A nanobody against the bacterial enamine deaminase RidA

This site on RidA, a bacterial enamine deaminase, posed the problem of binding a surface crowded with charges of both signs. Part of it is loop and part helix, with a few hydrophobic side chains among the lysines, arginines and carboxylates. A binder had to displace water from these polar groups and offer something in return. Every structure and binding outcome described here was computed, and none was measured.

The target sequence: MQKHLYYVPGVVVSNVTKQIYVSGQNGLRKDTQGRVLNEGDLEDQTRVALEKIETILANAGATLNDVVQVTVFLRDASDRDKHAEIRAKFFKEKQPASTLVGTDFIFKEMLVEINAIAAI

The starting nanobody: QVQLQESGGGLVQAGGSLRLSCAASGTTFSIKAMGWYRQAPGKERELVAGIDSYGYTYYADSVKSRFTISRDNAKNTVYLQMNSLKPEDTAVYYCAANNELDFTADYWGQGTQVTVSS

The two are predicted to dock like this:
């Protein structure tokens, strides 16, 4: 039986030249009228949130492999394992330190919000 | 800049099929999502279908199961296969492309007319 760890207990970084702090990103998709298109879709909202983080990191010369810590907020804490499986597709080489909690959100359509800290 | 060129519109009888194509050219490396909007006379332009660089697809309720969006990444082209067409599908169909994963539009095509006769 194979267990997959989607996070590590801690991360040590040395000789850091740049620290990047990424604000919380939601995973909402909208059309030109501002309508949310992916309500109820945790897989897509997780993917979109991580893609937004990846874009912000790329503008700073970093990738998701440089992420040392994430904080994940879920509307439904019972979605923990589903979120973790989706997230693993993005953090293949290194797993960040991780906090995951259930909470309410600013927008009713949000199922997930993710912030991140990266170091290079 | 990105340019979008639609093709494949035309006149078809109800129950028939059409396939729309939208080819992107220019600085296409920045495109993360493409989609199809339509606009009937006197109505607002509405999102019909979208596809992103990860293969996520969206369909409006009015076209689910009848329309299929697909993408050829090598050609930077998206297709809209429209089956079981109805007179209410009559509209100008616009290709849209976006530098973000949502289905807003940074770029628009010129539109192609689809007319479904009863």

Residues are numbered sequentially along each chain, without an antibody numbering scheme. In the starting model, the nanobody's CDR3 ran along the target's loop from R29 to T32, and its CDR2 reached both that loop and the helix carrying D44, R47 and E51. Binder framework residues Y37, L47 and W108 covered the target's D31, T32 and L37. Each variant was made from the current lead, initially this design, and compared with it.

If Y56->E/F103->Y was made, the binder was predicted to bind far worse. In CDR2, Y56 had rested against the target's R29 and D44. In CDR3, F103 had lain on the target's L37 while sharing a main-chain hydrogen bond with its K30. The variant could not be placed reliably, and the pair alone did not reveal which substitution was responsible.

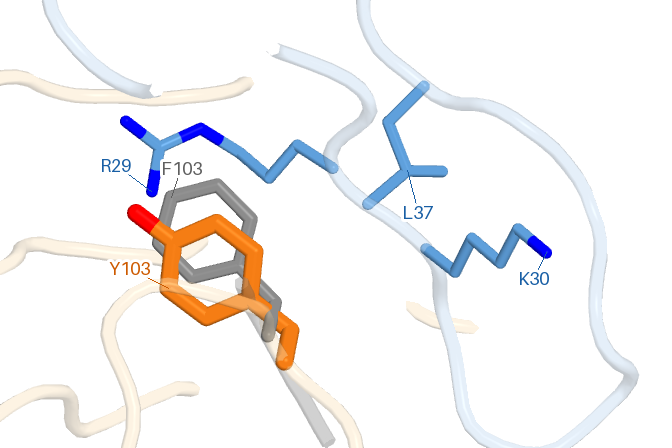
F103->Y near the target's R29, K30 and L37, with the old side chain gray, the new one orange and target residues blue. The close-ups each come from a single predicted structure, whose polar contacts are dashed; the discussion ignores those that don't recur across predictions.

Put simply, S30->R left predicted binding about where it was. Neither side chain at this CDR1 position made a lasting contact with the target, so the added charge had no evident partner. A close approach between the binder's D52 and the target's D44 disappeared without apparent benefit, and the starting design remained the lead.

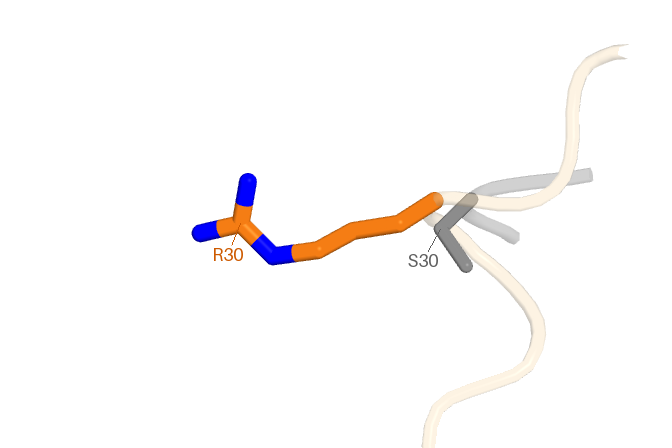
S30->R, with no target residue near enough to be drawn.

Consider Y58->K/L101->R, which sharply worsened predicted binding. Y58 in CDR2 had hydrogen-bonded to the target's R35 and touched its L37. L101 in CDR3 had sat against the target's V48 and E51, with its backbone bonded to R29. No dependable binding mode emerged. Both substitutions put a positive charge where a side chain had covered nonpolar surface, a plausible cost in either place.

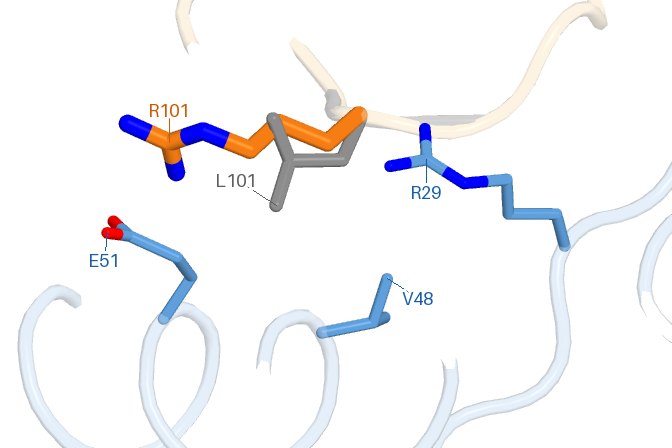
L101->R laid onto the earlier design's pose, near the target's R29, V48 and E51.

With Y58->W, the binder was expected to bind better. The tyrosine's hydrogen bond to the target's R35 was lost, but the indole lay against both R35 and L37 and hydrogen-bonded to the L37 backbone. The broader ring probably covered this patch more fully while keeping a polar attachment. This variant became the current lead.

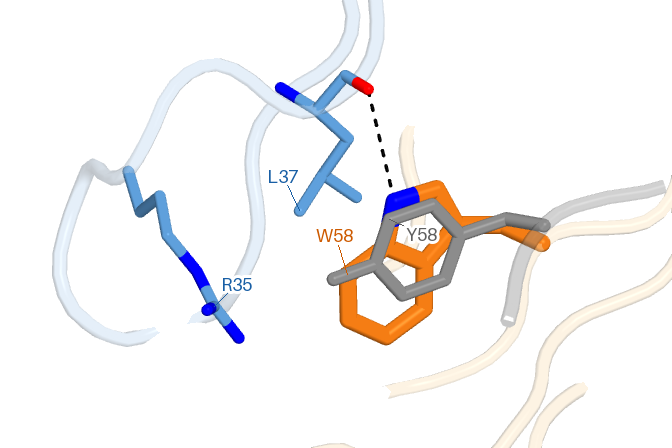
Y58->W beside the target's R35 and L37.

In short, F29->S/W58->Y loosened the modelled grip. Binder position 29 in CDR1 had no stable target contact with either residue. The restored tyrosine regained its bond to the target's R35 but gave up the bond to the L37 backbone. That reversed the previous gain and could account for the result, although an indirect effect of the serine was not excluded.

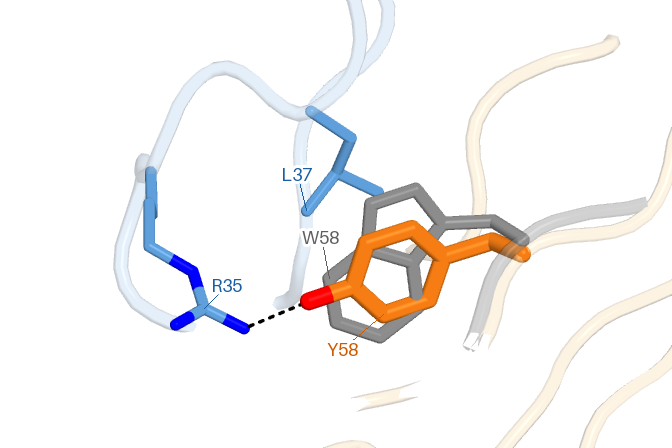
W58->Y beside the target's R35 and L37.

Take F103->V, which greatly weakened predicted binding. The phenylalanine had combined side-chain contact with the target's L37 and a main-chain bond to its K30, whereas the valine variant found no convincing pose. Valine has the same backbone groups, so the ring's shape seemed to matter, perhaps by holding CDR3 in register with the target loop.

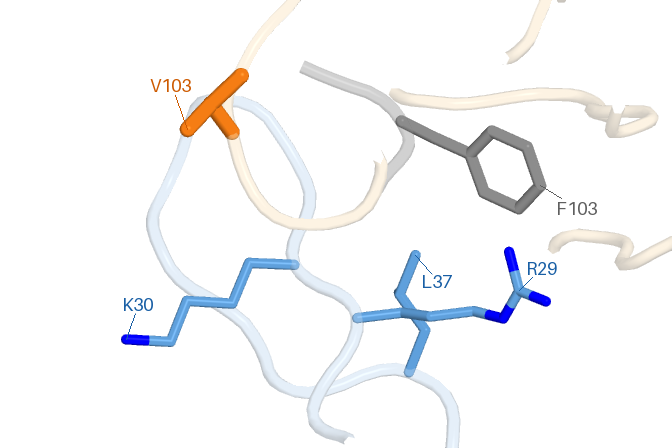
F103->V laid onto the earlier design's pose, near the target's R29, K30 and L37.

If K32->N/F103->Y was introduced, predicted binding fell steeply. K32 in the binder's CDR1 had hydrogen-bonded to the target's T55, and asparagine offered less reach and no charge. Tyrosine added a hydroxyl to the ring that had lain on the target's L37. The complex was too uncertain to show new contacts or separate the two effects.

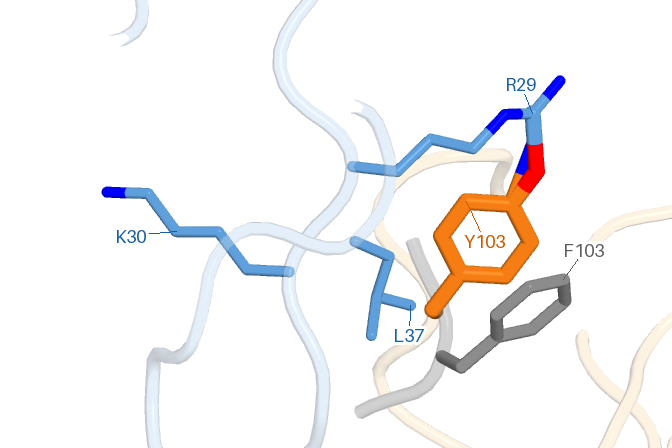
F103->Y near the target's R29, K30 and L37.

Put simply, Y56->E made the modelled binding much weaker. The ring that had lain against the target's R29 and D44 was gone, and no reliable pose remained. Glutamate might have paired with R29, but it also brought negative charge toward D44 and removed a flat packing surface. This substitution could therefore have sufficed to explain the first variant's result.

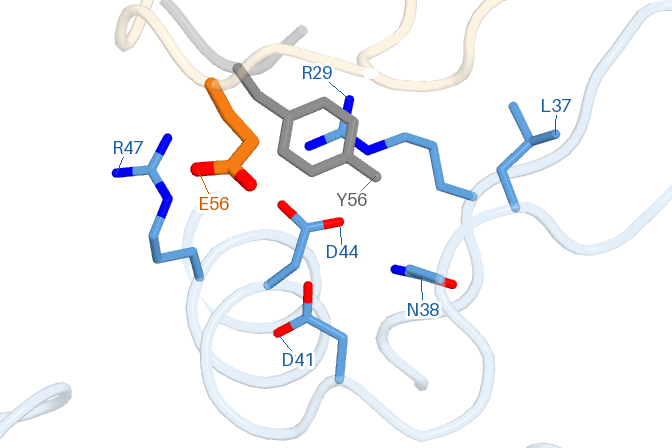
Y56->E among the target's R29, L37, D41, D44 and R47.

Consider E100->T/D102->Q, which improved predicted binding. In CDR3, position 100 made no persistent target contact before or after. D102 had simply leaned on the target's R29 and K30, whereas the glutamine kept the R29 contact and hydrogen-bonded to the backbone of L28 and K30. Its longer side chain can donate hydrogen bonds, which aspartate normally cannot.

The surroundings shifted too. The binder's K32 exchanged the target's T55 for a salt bridge with E51, its Y54 left E51, and its F103 gained contact with R29. The glutamine's bonds were an attractive explanation, but neither substitution was tested alone. Both were carried forward with W58 as the current lead.

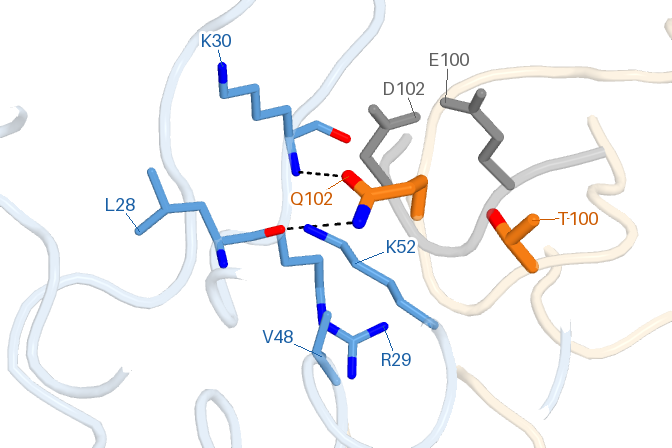
E100->T/D102->Q with the target's L28, R29, K30, V48 and K52.

With Y56->W/Q102->L, the binder was predicted to bind less well. The tryptophan kept the contacts with the target's R29 and D44, reached L37 and hydrogen-bonded to D44. The leucine still touched R29 but could not reproduce the glutamine's bonds to the target backbone. Elsewhere, the binder's Y37 lost its bond to the target's T32, while F103 gained one. The added contacts evidently did not compensate, and the lead was retained.

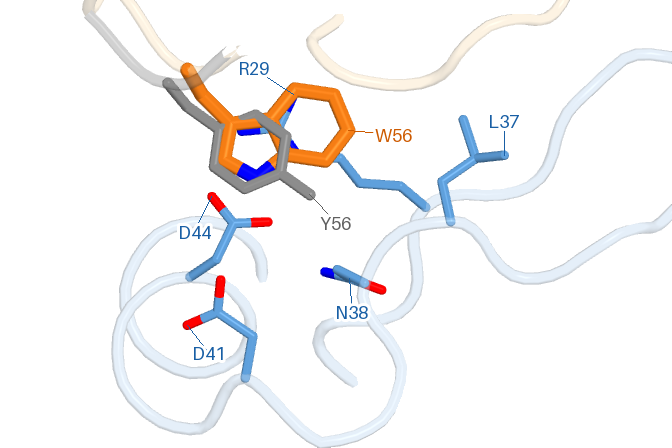
Y56->W among the target's R29, L37, N38, D41 and D44.

In brief, F103->W made the binder hold far less tightly in the prediction. The tryptophan preserved the contacts with the target's R29 and L37 and the main-chain bond to K30. However, the binder's L47 lost contact with the target's L37, and its K32 packed less closely on E51. The larger ring may have displaced its neighbours, though these modest changes did not fully explain so large a drop.

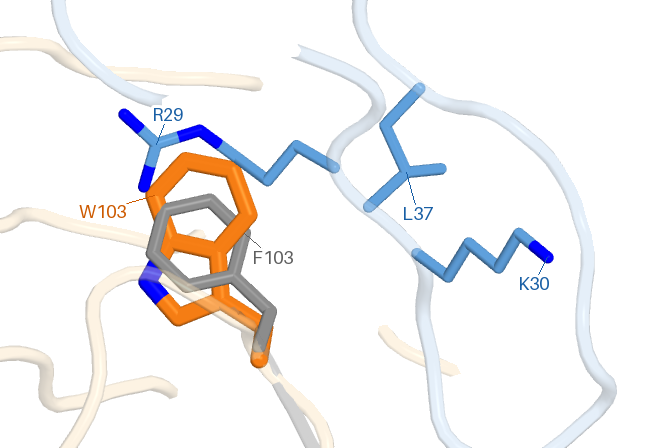
F103->W near the target's R29, K30 and L37.

Take D52->W/L101->M, which severely reduced predicted binding. D52 in CDR2 had formed a salt bridge with the target's R29, despite lying near the like-charged D44. L101 had fitted against the target's R47, V48 and E51. The variant had no trustworthy pose. Replacing an ion pair with a bulky ring looked the harsher change, but the methionine could not be cleared.

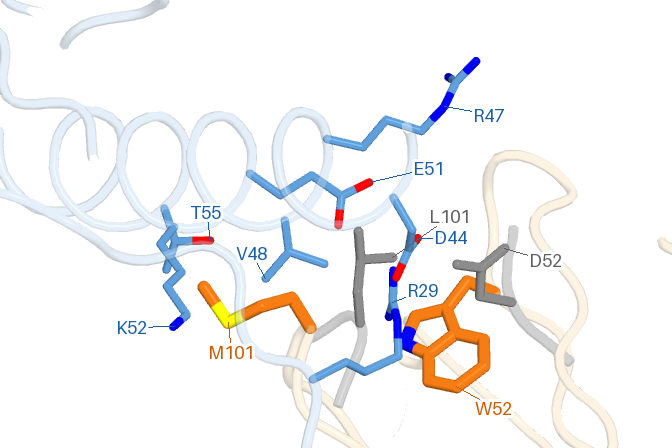
D52->W/L101->M with the target's R29, D44, R47, V48 and E51.

If Q102->F/F103->I was made, the binder was expected to bind much more weakly. Phenylalanine at 102 lacked the amide that had bonded to the target's L28 and K30, and isoleucine at 103 lacked the ring that had met its R29 and L37. No binding mode was well supported, probably because adjacent attachments to the target loop were altered together.

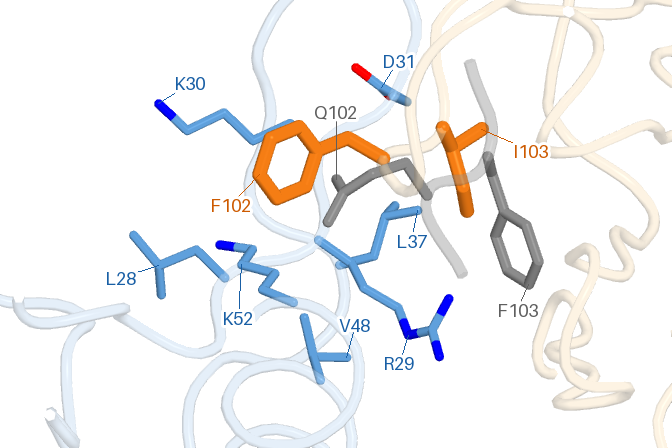
Q102->F/F103->I along the target's L28, R29, K30, D31 and L37.

Put simply, W58->Y/T104->V lowered predicted affinity. The tyrosine again traded the bond to the target's L37 backbone for one to R35. In CDR3, valine touched the target's D31 and T32 just as threonine had. The binder's framework also lost hydrogen bonds, from Y37 to the target's T32 and from E44 and R45 to its Q33. Since tyrosine at 58 had already fared worse than tryptophan, the valine's share was unclear.

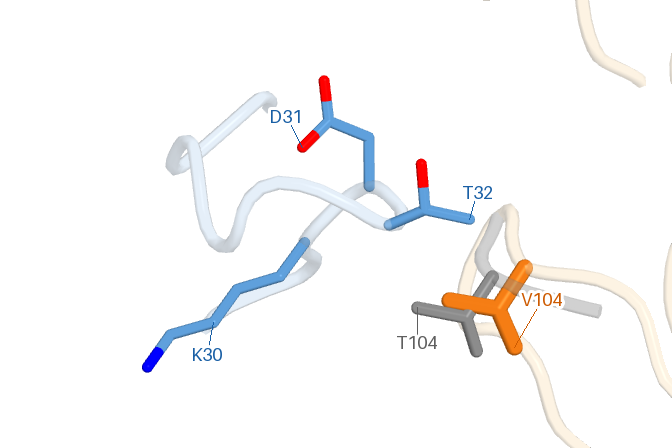
T104->V beside the target's K30, D31 and T32.

Consider Y56->R/L101->T, which left predicted binding far weaker. Arginine at 56 could have complemented the target's D44, but would also have faced its R29. Threonine at 101 offered less nonpolar surface to the target's R47, V48 and E51. These remained inferences, since the variant could not be positioned with confidence.

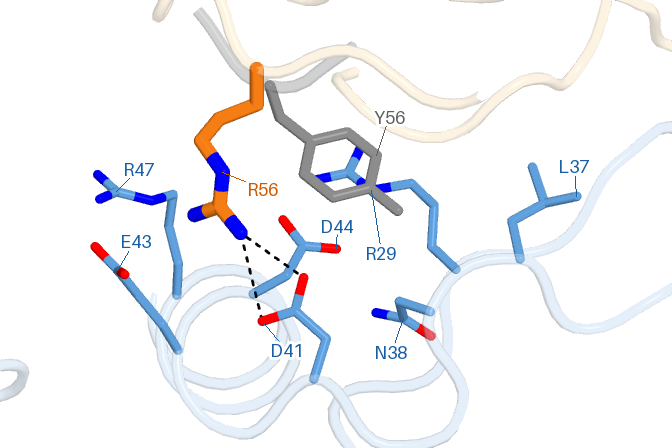
Y56->R among the target's R29, D41, E43, D44 and R47.

With L101->F/F103->Y, the modelled binding was much poorer. The phenylalanine kept the backbone bond to the target's R29 and the contact with E51, but no longer reached R47 or V48. The tyrosine preserved the old contacts at 103 and added a main-chain bond to the target's T32. Meanwhile the binder's Y56 gained a bond to the target's D41, but K32 lost its salt bridge to E51 and Y37 its bond to T32. A poorer fit against the helix was plausible, although either substitution could have contributed.

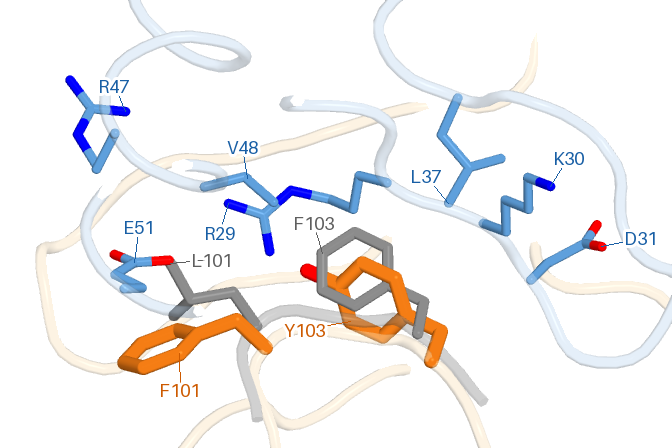
L101->F/F103->Y with the target's R29, K30, L37, R47, V48 and E51.

In short, Y54->E made little difference to predicted binding. The CDR2 tyrosine had touched the target's R47 and F90, and the glutamate kept only the R47 contact, without forming a salt bridge. The contact with F90 thus appeared dispensable, and the lead stayed as it was.

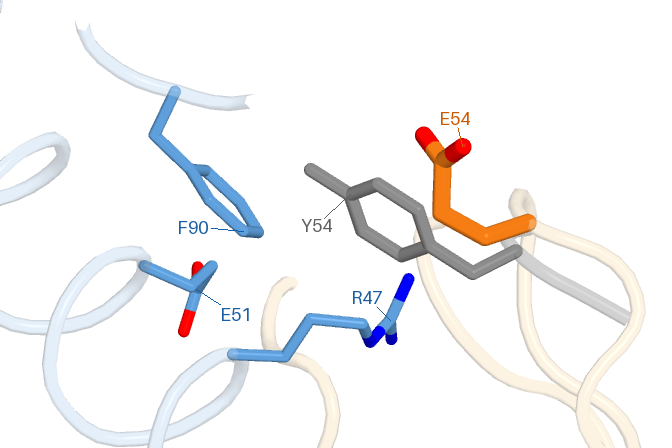
Y54->E near the target's R47, E51 and F90.

Take D52->Y/Y56->R, which reduced predicted binding drastically. Both original CDR2 residues had engaged the target's R29, one as a counterion and the other through its ring. The variant removed the acid and put a positive charge nearby, which may explain why it settled into no credible pose.

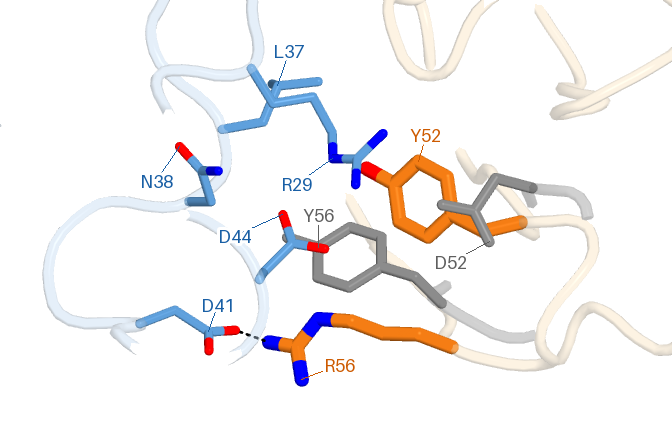
D52->Y/Y56->R with the target's R29, L37, N38, D41 and D44.

If D52->K/L101->Y was introduced, the binder was predicted to bind far more poorly. Lysine reversed the charge that had paired with the target's R29, and tyrosine put a large ring where leucine had met its R47, V48 and E51. With no reliable complex, their separate effects were unknown, but any attraction between the lysine and the target's D44 was apparently not enough.

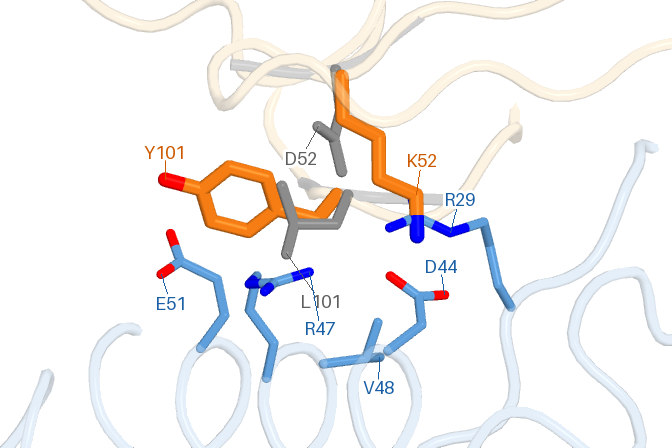
D52->K/L101->Y laid onto the earlier design's pose, near the target's R29, D44, R47, V48 and E51.

The best design overall carried Y58->W/E100->T/D102->Q. It was predicted to bind far better than the starting nanobody, although its modelled interface was only moderately certain.

Its sequence: QVQLQESGGGLVQAGGSLRLSCAASGTTFSIKAMGWYRQAPGKERELVAGIDSYGYTWYADSVKSRFTISRDNAKNTVYLQMNSLKPEDTAVYYCAANNTLQFTADYWGQGTQVTVSS

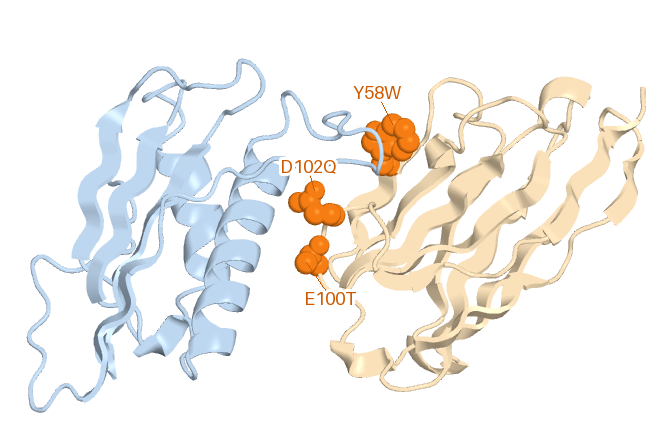
The final complex, with the target pale blue, the binder pale orange and the side chains that differ from the start as orange spheres.

The predictions favored a binder that followed the target's loop from L28 to L37 closely and bonded to its backbone. On the binder, that meant tryptophan at 58 over the target's R35 and L37, and phenylalanine at 103, where both smaller valine and larger tryptophan fared much worse. Glutamine at 102, gained together with threonine at 100, supplied further bonds to the target backbone. Around the target's R29, the models preferred an acid at binder position 52 and tyrosine at 56. Against the helix, they kept the binder's L101 on V48 and its K32 paired with E51, though positions 32, 52 and 101 were only ever changed alongside others.

Binder positions 30 and 54 each tolerated a charged replacement without a predicted gain. The computed results argued against charge at 56 or 58, against resizing the ring at 103, and, more tentatively, against hydrophobic residues at 102 or removal of the counterion to the target's R29. Despite all its charges, this site appeared to favor well-fitted side chains and backbone hydrogen bonds over additional charge on the binder.